The binder covered a surface made mostly of loops on its target, a bacterial polymerase beta nucleotidyltransferase domain-containing protein. This surface combined a small hydrophobic patch with exposed backbone groups and several charged side chains. Everything said here about structures and binding was computed, and none of it was measured.

Target sequence: MLGLSETELLTLRKVFTKFDAIEEVILFGSRAFGTHQKASDVDLAIKGKNIDLDTLAKLKYILEEETNLPYFFDVVIYDKISDKALKMAIDEGGIKIYMQEFKYA

Starting minibinder, 93 residues: PPLTLEERVARVLRRVAEIVAELAGYRATPEDVAEAEARTAAAADDFDSDDRVLLFAAMRLMKILLGKAGGVGYEQKFRAVRREVNRLLDEEQ

Modelled complex:
Amino acid sequence: MLGLSETELLTLRKVFTKFDAIEEVILFGSRAFGTHQKASDVDLAIKGKNIDLDTLAKLKYILEEETNLPYFFDVVIYDKISDKALKMAIDEGGIKIYMQEFKYA
Amino acid sequence: PPLTLEERVARVLRRVAEIVAELAGYRATPEDVAEAEARTAAAADDFDSDDRVLLFAAMRLMKILLGKAGGVGYEQKFRAVRREVNRLLDEEQ
């Protein structure tokens, strides 16, 4: 499903939990539509408060270099998307793969 | 006799290097290939199929080589290389 195994999805979620600022992650693009190929990007829209470019860079580095996931990742900050067509595509065809659990330390 | 996983990995890496040289103009060094091979070997136990190992190897070398190729038209080169790598991976099944 989505071209991602259950184990791969669990790996993604473990990484997302390391970022308090990330509240929700939506998979979009070819994998969400089922048109992907083996080497297709994993396209992720992240939602949360105070997400900045440093957070994107750290997330991408961990996913590509610190896990054994084989994919390239294309990560965007949902609230900073200026392309209306892209934002609509995420809203209409995106698949929520992570939502942060509410917890206190 | 059928190729071993190691032999299939080596073939995939050779094919990726050829694709990148043709479409992106960067010739892989022996060190480039060795890096992808070592990283793949270190990760191999985490995969649940040979196809995943081959995917990882191909994607790792492509990342290394395209990072070094750089230059004008990087996105176009990346898309062209990825298209051929997808064809390669389909053939390796």
């Amino acid at each position: 499903m989505l071209g991602l195994s259950e184990t791969e999805l669990l790996t993604l979620r473990k990484v997302f939990t390391k970022f308090d600022a990330i509240e929700e992650v939506i998979l979009f693009g070819s994998r969400a539509f089922g048109t992907h190929q083996k080497a297709s990007d994993v396209d992720l829209a992240i939602k949360g408060k105070n997400i900045d470019l440093d957070t994107l860079a750290k997330l991408k580095y961990i996913l590509e270099e610190e896990t054994n996931l084989p994919y390239f990742f294309d990560v965007v900050i949902y609230d900073k998307i200026s392309d209306k067509a892209l934002k609509m595509a995420i809203d209409e065809g995106g698949i929520k793969i992570y939502m942060q659990e509410f917890k206190y330390a | 006799p059928p190729l071993t996983l190691e032999e299939r990995v080596a073939r995939v890496l050779r094919r990726v290097a050829e694709i990148v040289a043709e479409l992106a103009g960067y010739r892989a060094t022996p060190e480039d290939v060795a890096e992808a091979e070592a990283r793949t070997a270190a990760a191999a136990d985490d995969f649940d199929s040979d196809d995943r190992v081959l995917l990882f190897a191909a994607m790792r070398l492509m990342k290394i080589l395209l990072g070094k190729a750089g230059g004008v038209g990087y996105e176009q080169k990346f898309r062209a290389v990825r298209r051929e790598v997808n064809r390669l991976l389909d053939e390796e099944q």

One target loop ran from Q37 to D41 and another from T67 to F72, with E8, E64 and E65 in helices nearby. Binder helix 2 met target N68, helix 3 lay across target P70, Y71 and F72, and helix 4 followed the target's Q37–D41 loop. Each mutant was made from and compared with the parent, the best design at that point, and its mutations were carried forward only where stated.

## Mutant 1: F56Y

The F56Y mutant was predicted to bind worse than the parent. In helix 3, phenylalanine had rested against target N68, L69 and P70, whereas the more polar tyrosine lost L69. Binder R39 also lost its hydrogen bonds to target T67 and N68, and binder K63 traded its salt bridge with target E64 for backbone hydrogen bonds.

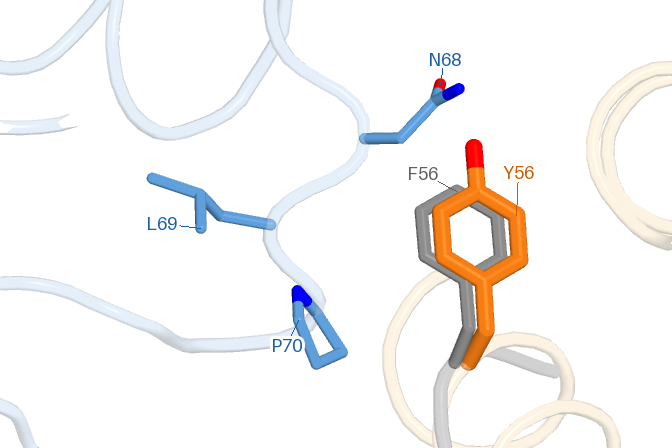
F56Y, with the old side chain in gray, the new one in orange, and target N68, L69 and P70 in blue. Each close-up shows one of several predicted models, with close polar atoms joined by dashes; the text counts only contacts that most of the models share.

## Mutant 2: A43E

A43E gave a poorer predicted binder than the parent. Both side chains touched target N68 from helix 2, but with glutamate present, binder R39 and D46 no longer hydrogen-bonded to N68. The larger side chain may have disturbed these polar neighbors.

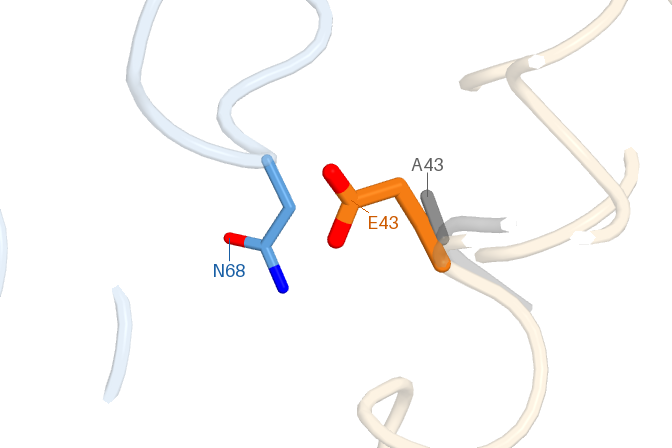
A43E beside target N68.

## Mutant 3: D46Q, M59K, F78S, N86D

Following D46Q, M59K, F78S and N86D, binding was expected to be far weaker. Binder Q46 kept a hydrogen bond to target N68, but K59 brought a charge to the hydrophobic patch and lost target P70. In helix 4, S78 no longer reached target F72, and D86 lost the hydrogen bonds to target Q37, K38 and A39. These effects could not be separated.

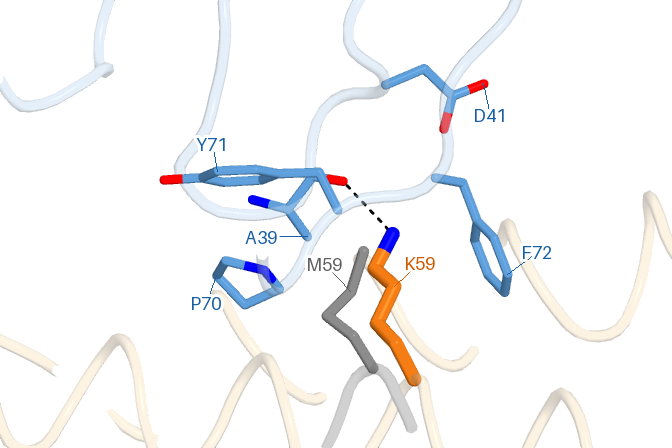
M59K with target A39, D41, P70, Y71 and F72.

## Mutant 4: A43V, L55M

Our model estimated that A43V with L55M diminished binding. Valine still touched target N68, and methionine in helix 3 kept leucine's contacts with target K38, P70 and Y71. The cost may have been indirect, since hydrogen bonds from binder R39 to target T67 and from binder D46 to target N68 disappeared.

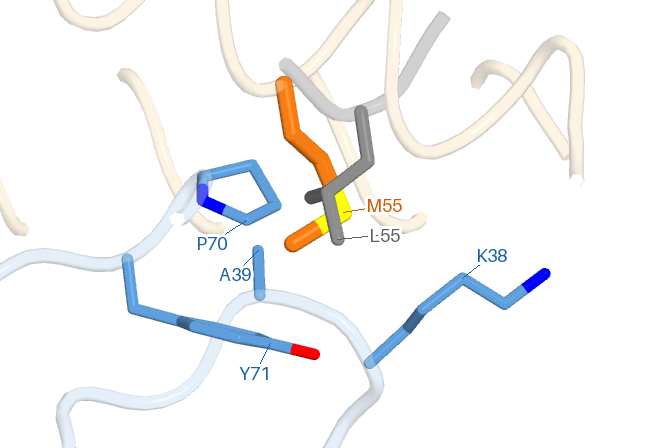
L55M with target K38, A39, P70 and Y71.

## Mutant 5: F47M, R82M, N86Q, D90N

The mutant carrying F47M, R82M, N86Q and D90N was predicted to bind far worse. Binder M47 retained contact with target N68, but M82 and N90 gave up salt bridges to target D41 and K38, respectively. Binder Q86 lost the hydrogen bonds to target Q37 and the K38–A39 backbone, perhaps because its extra methylene misplaced the amide.

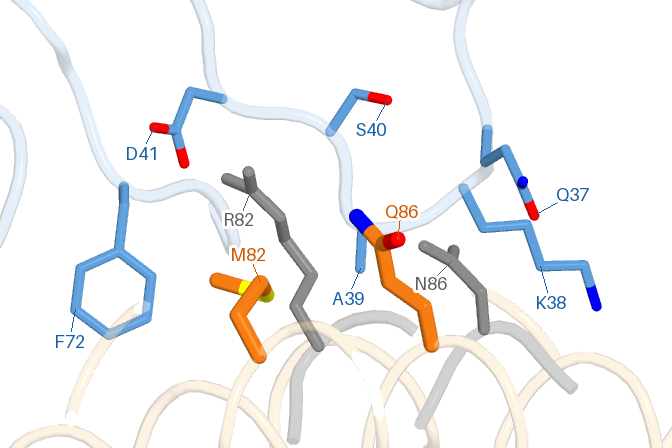
N86Q and R82M with the target's Q37–D41 loop and F72.

## Mutant 6: D45P, M59I

D45P with M59I gave a better predicted binder, which became the parent. Isoleucine in helix 3 kept methionine's contacts with target A39, P70 and F72 and added Y71, suggesting that a branched hydrophobic side chain suited the patch. Binder position 45 in helix 2 had no stable target contact before or after, although proline could have contributed by altering the backbone.

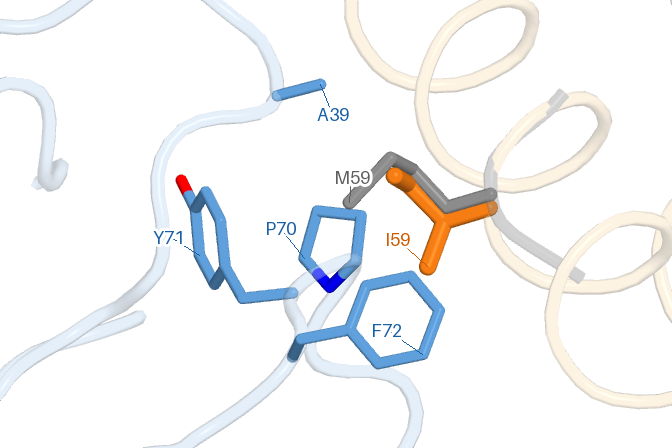
M59I with target A39, P70, Y71 and F72.

## Mutant 7: F47T, N86Q

After F47T and N86Q, the target was expected to be bound far less well, and the binder could not be placed reliably. In the parent, loop residue F47 had covered target N68 and P70, while binder N86 had hydrogen-bonded to target Q37, K38 and A39. Losing the ring, lengthening the amide side chain, or both could have been responsible.

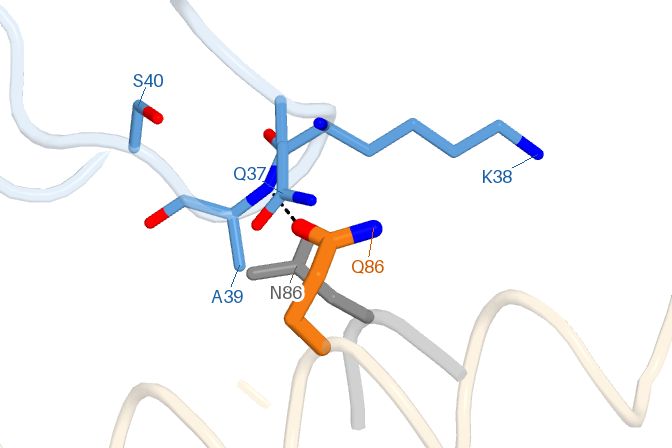
N86Q with target Q37, K38, A39 and S40.

## Mutant 8: L55I, F56Y, I59L, N86K

Our model estimated that L55I, F56Y, I59L and N86K together greatly diminished binding. Packing thinned along helix 3, where I55 lost target K38, Y56 lost target P70 and L59 lost target A39. Binder K86 formed a salt bridge with target D41 but made none of asparagine's backbone hydrogen bonds.

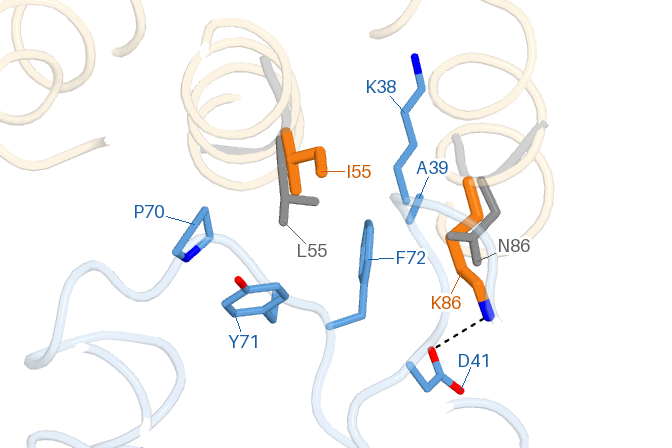
N86K and L55I with target K38, A39, D41 and P70–F72, the old binder superposed on the new pose.

## Mutant 9: R52L, N86H

The R52L and N86H mutant was predicted to bind far worse, with no dependable arrangement of the complex. From helix 3, R52 had formed a salt bridge with target E8 and hydrogen bonds to target G3 and Y71, which a leucine side chain cannot supply. Histidine may also have fitted poorly where binder N86 had met the target backbone.

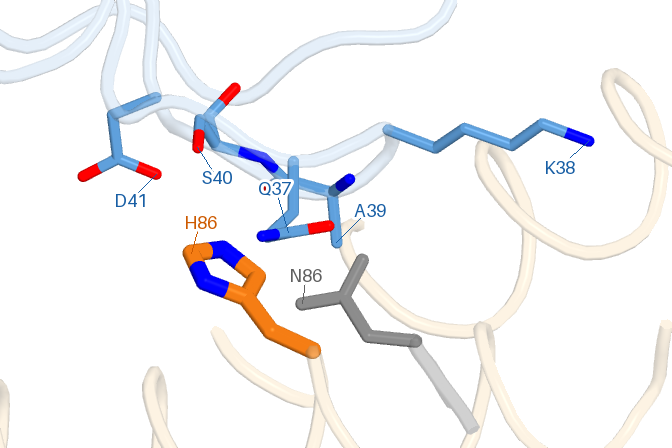
N86H with the target's Q37–D41 loop.

## Mutant 10: L55W

L55W gave a far poorer predicted binder. Tryptophan kept leucine's contacts with target K38 and P70 and added A39 and Y71. However, binder F56 lost target P70, and binder R39 and R52 lost hydrogen bonds to the backbone of target T67 and G3. The bulky ring may have made its contacts at its neighbors' expense.

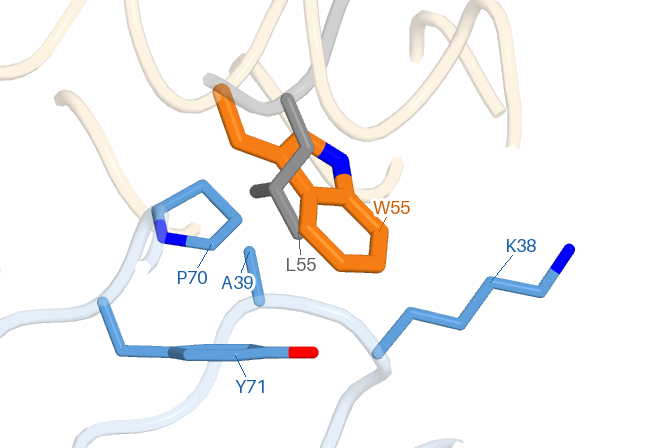
L55W with target K38, A39, P70 and Y71.

## Mutant 11: F78K

Following F78K, the target was expected to be bound better, and this mutant became the parent. Lysine in helix 4 preserved phenylalanine's contact with target F72 and added a salt bridge to target D41. Its hydrocarbon stem and charged tip apparently suited this boundary between aromatic and acidic surface.

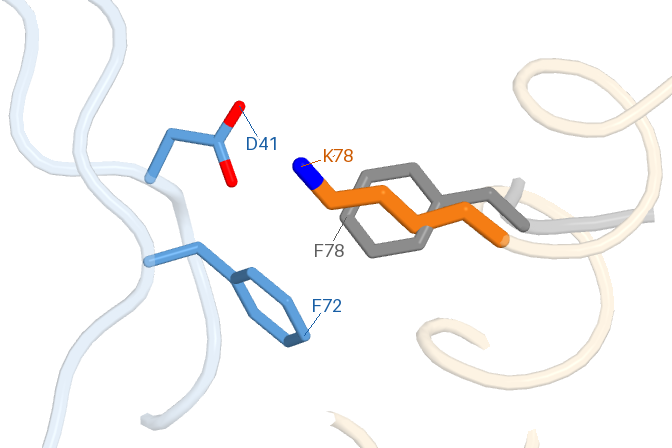
F78K with target D41 and F72.

## Mutant 12: A43L, F47W, L55F, I59P

Our model estimated that A43L, F47W, L55F and I59P sharply diminished binding, leaving the binder's position uncertain. Larger side chains may have crowded target N68 and P70, against which the parent had packed. Proline also risked distorting helix 3 just where I59 had met the hydrophobic patch.

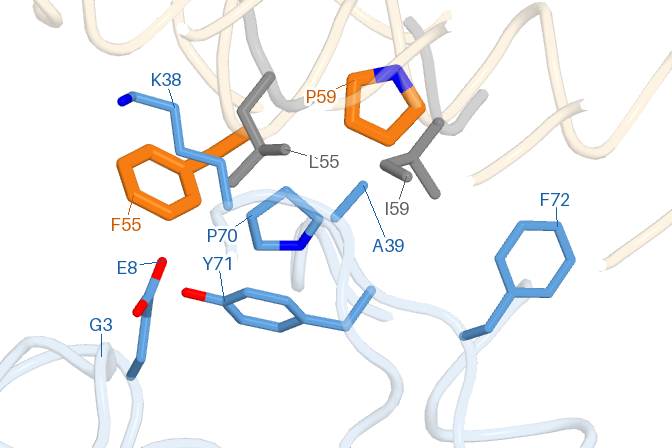
L55F and I59P with target K38, A39 and P70–F72, the mutant superposed on the parent's pose.

## Mutant 13: D46E

The D46E mutant was predicted to bind about as well as the parent and was not retained. Glutamate in helix 2 kept the hydrogen bond to target N68 and also lay against it, while binder L55 lost target Y71. Either length of acidic side chain seemed acceptable.

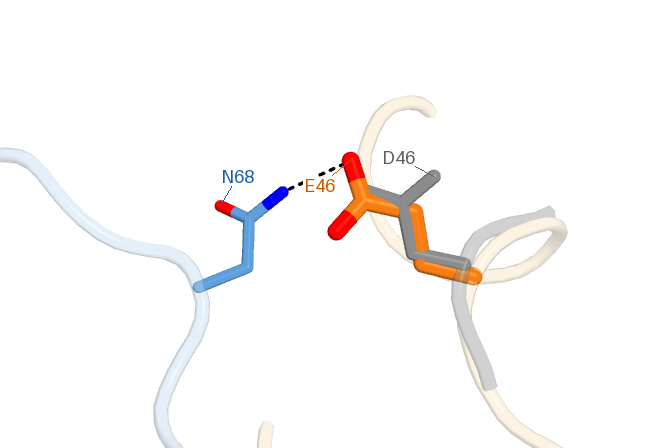
D46E beside target N68.

## Mutant 14: R52K, F56Y, E75R, R82E

R52K, F56Y, E75R and R82E gave a better predicted binder, and all were carried forward. Binder K52 held target E8 and Y71 but lost G3, Y56 still covered target N68 and P70, and binder position 75 remained without a lasting contact. Binder E82 replaced a salt bridge to target D41 with a nearby like charge. The contacts did not explain the gain, particularly as F56Y alone had been unfavorable in the starting design.

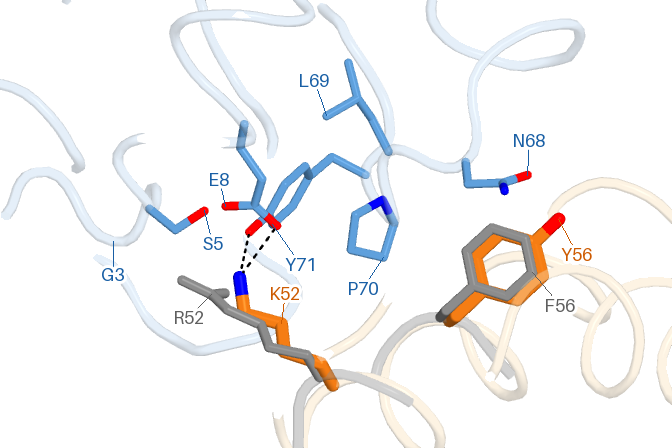
R52K and F56Y with target G3, E8 and N68–Y71.

## Mutant 15: A44G, K52D, R60W, K63R

Following A44G, K52D, R60W and K63R, far weaker binding was expected. Binder D52 lost target E8 and Y71, consistent with repulsion between acids. Also in helix 3, W60 exchanged polar bonds to target E64 and E65 for packing against N68–P70, although R63 gained a salt bridge to target E65. Glycine, like the alanine it replaced, made no stable contact but may have loosened helix 2.

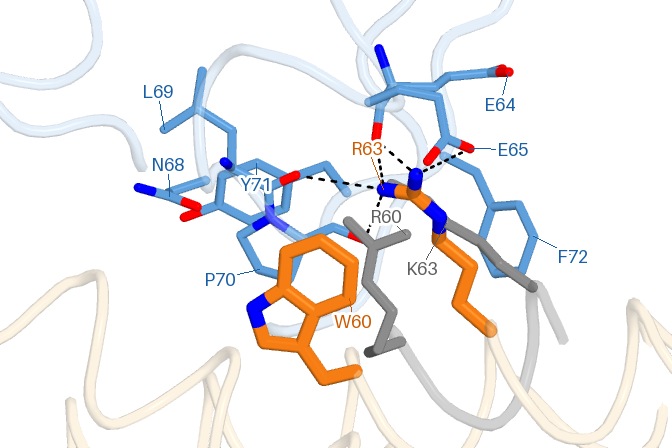
K63R and R60W with target E64, E65 and N68–F72.

## Mutant 16: R60N, L89H

Our model estimated that R60N with L89H greatly diminished binding. The short, neutral asparagine lost arginine's salt bridge to target E65 and its hydrogen bond to the target E64 backbone. In helix 4, histidine only grazed target K38, against which leucine had rested.

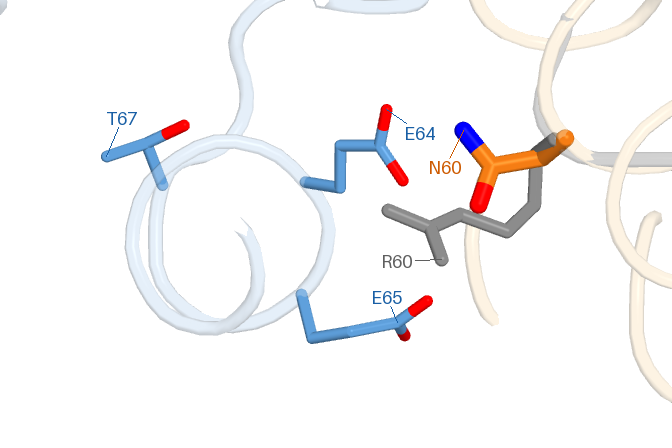
R60N with target E64, E65 and T67.

## Mutant 17: K52D, R60W, K63R, N86D

The mutant combining K52D, R60W, K63R and N86D was predicted to bind far worse. Binder positions 52 and 60 again lost their salt bridges, while R63 paired with target E65. Binder D86 kept a hydrogen bond to the backbone of target K38 but not A39, plausibly because aspartate lacks asparagine's donor group.

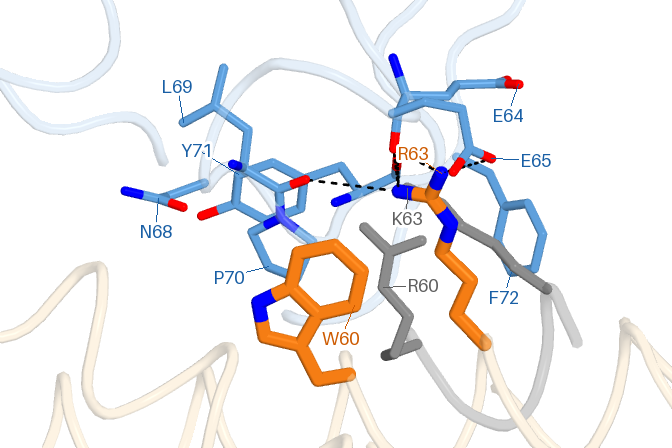
K63R and R60W beside target E64, E65 and N68–F72.

## Mutant 18: L55K, K63Q

L55K with K63Q gave a far poorer predicted binder, whose placement was too uncertain to assign contacts. Lysine introduced a charge where leucine had fitted against target K38, A39 and P70. Glutamine removed a charge where binder K63 had hydrogen-bonded to the backbone of target E64 and Y71. Either change could have been costly.

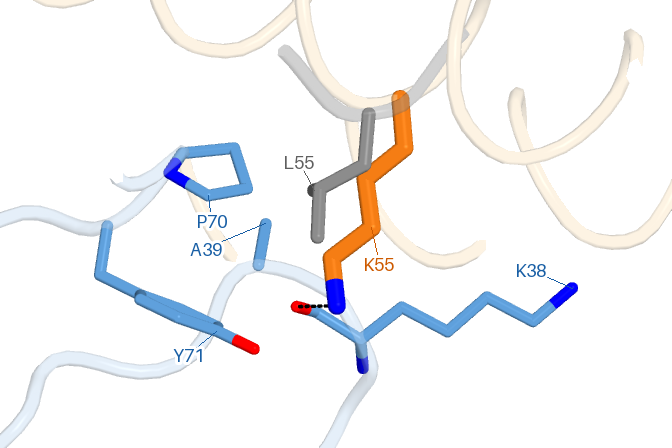
L55K with target K38, A39, P70 and Y71.

## Mutant 19: F47L, Q93I

After F47L and Q93I, the target was expected to be bound about as well as by the parent, which was kept. Leucine only brushed target N68 and P70, and the terminal isoleucine touched target K38 without glutamine's hydrogen bond. A new hydrogen bond from binder D48 to target S5 may have offset these losses.

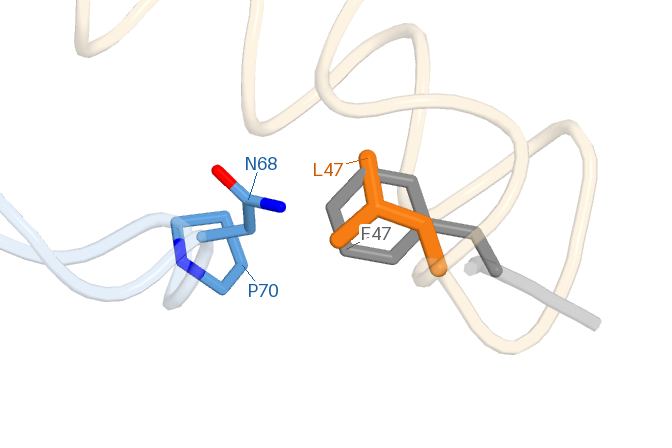
F47L with target N68 and P70.

## Final design and interface preferences

The best design was mutant 14, which carried D45P, R52K, F56Y, M59I, E75R, F78K and R82E. It was predicted to bind far better than the starting design, with a confidently modelled interface.

Final sequence: PPLTLEERVARVLRRVAEIVAELAGYRATPEDVAEAEARTAAAAPDFDSDDKVLLYAAIRLMKILLGKAGGVGYRQKKRAVEREVNRLLDEEQ

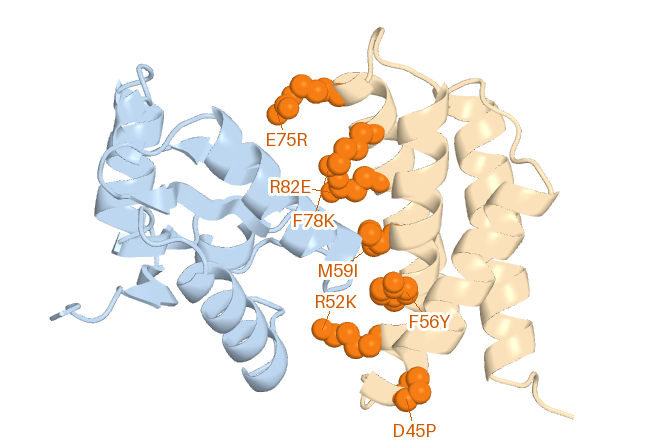
The final complex, with the target in pale blue, the binder in pale orange and side chains changed from the start as orange spheres.

The predictions favored medium-sized aliphatic side chains, binder L55 and I59, over the patch formed by target A39 and P70–F72, supported by binder Y56 and M62. Around this center they favored basic residues: binder K52 at target E8, R60 and K63 at target E64 and E65, and K78 at target D41 and F72. Of these, only K78 was tested alone. They also favored a short amide, binder N86, against the backbone of target K38 and A39. Every mutant that replaced it fared far worse, although each carried other mutations.

Beside target N68, the predictions favored a small residue at binder position 43 and accepted either acid at 46. They argued against bulky rings or charge at binder position 55 and, from combined mutations only, against lysine or proline at 59, loss of the positive charge at 52 or 60, and any substitution of N86.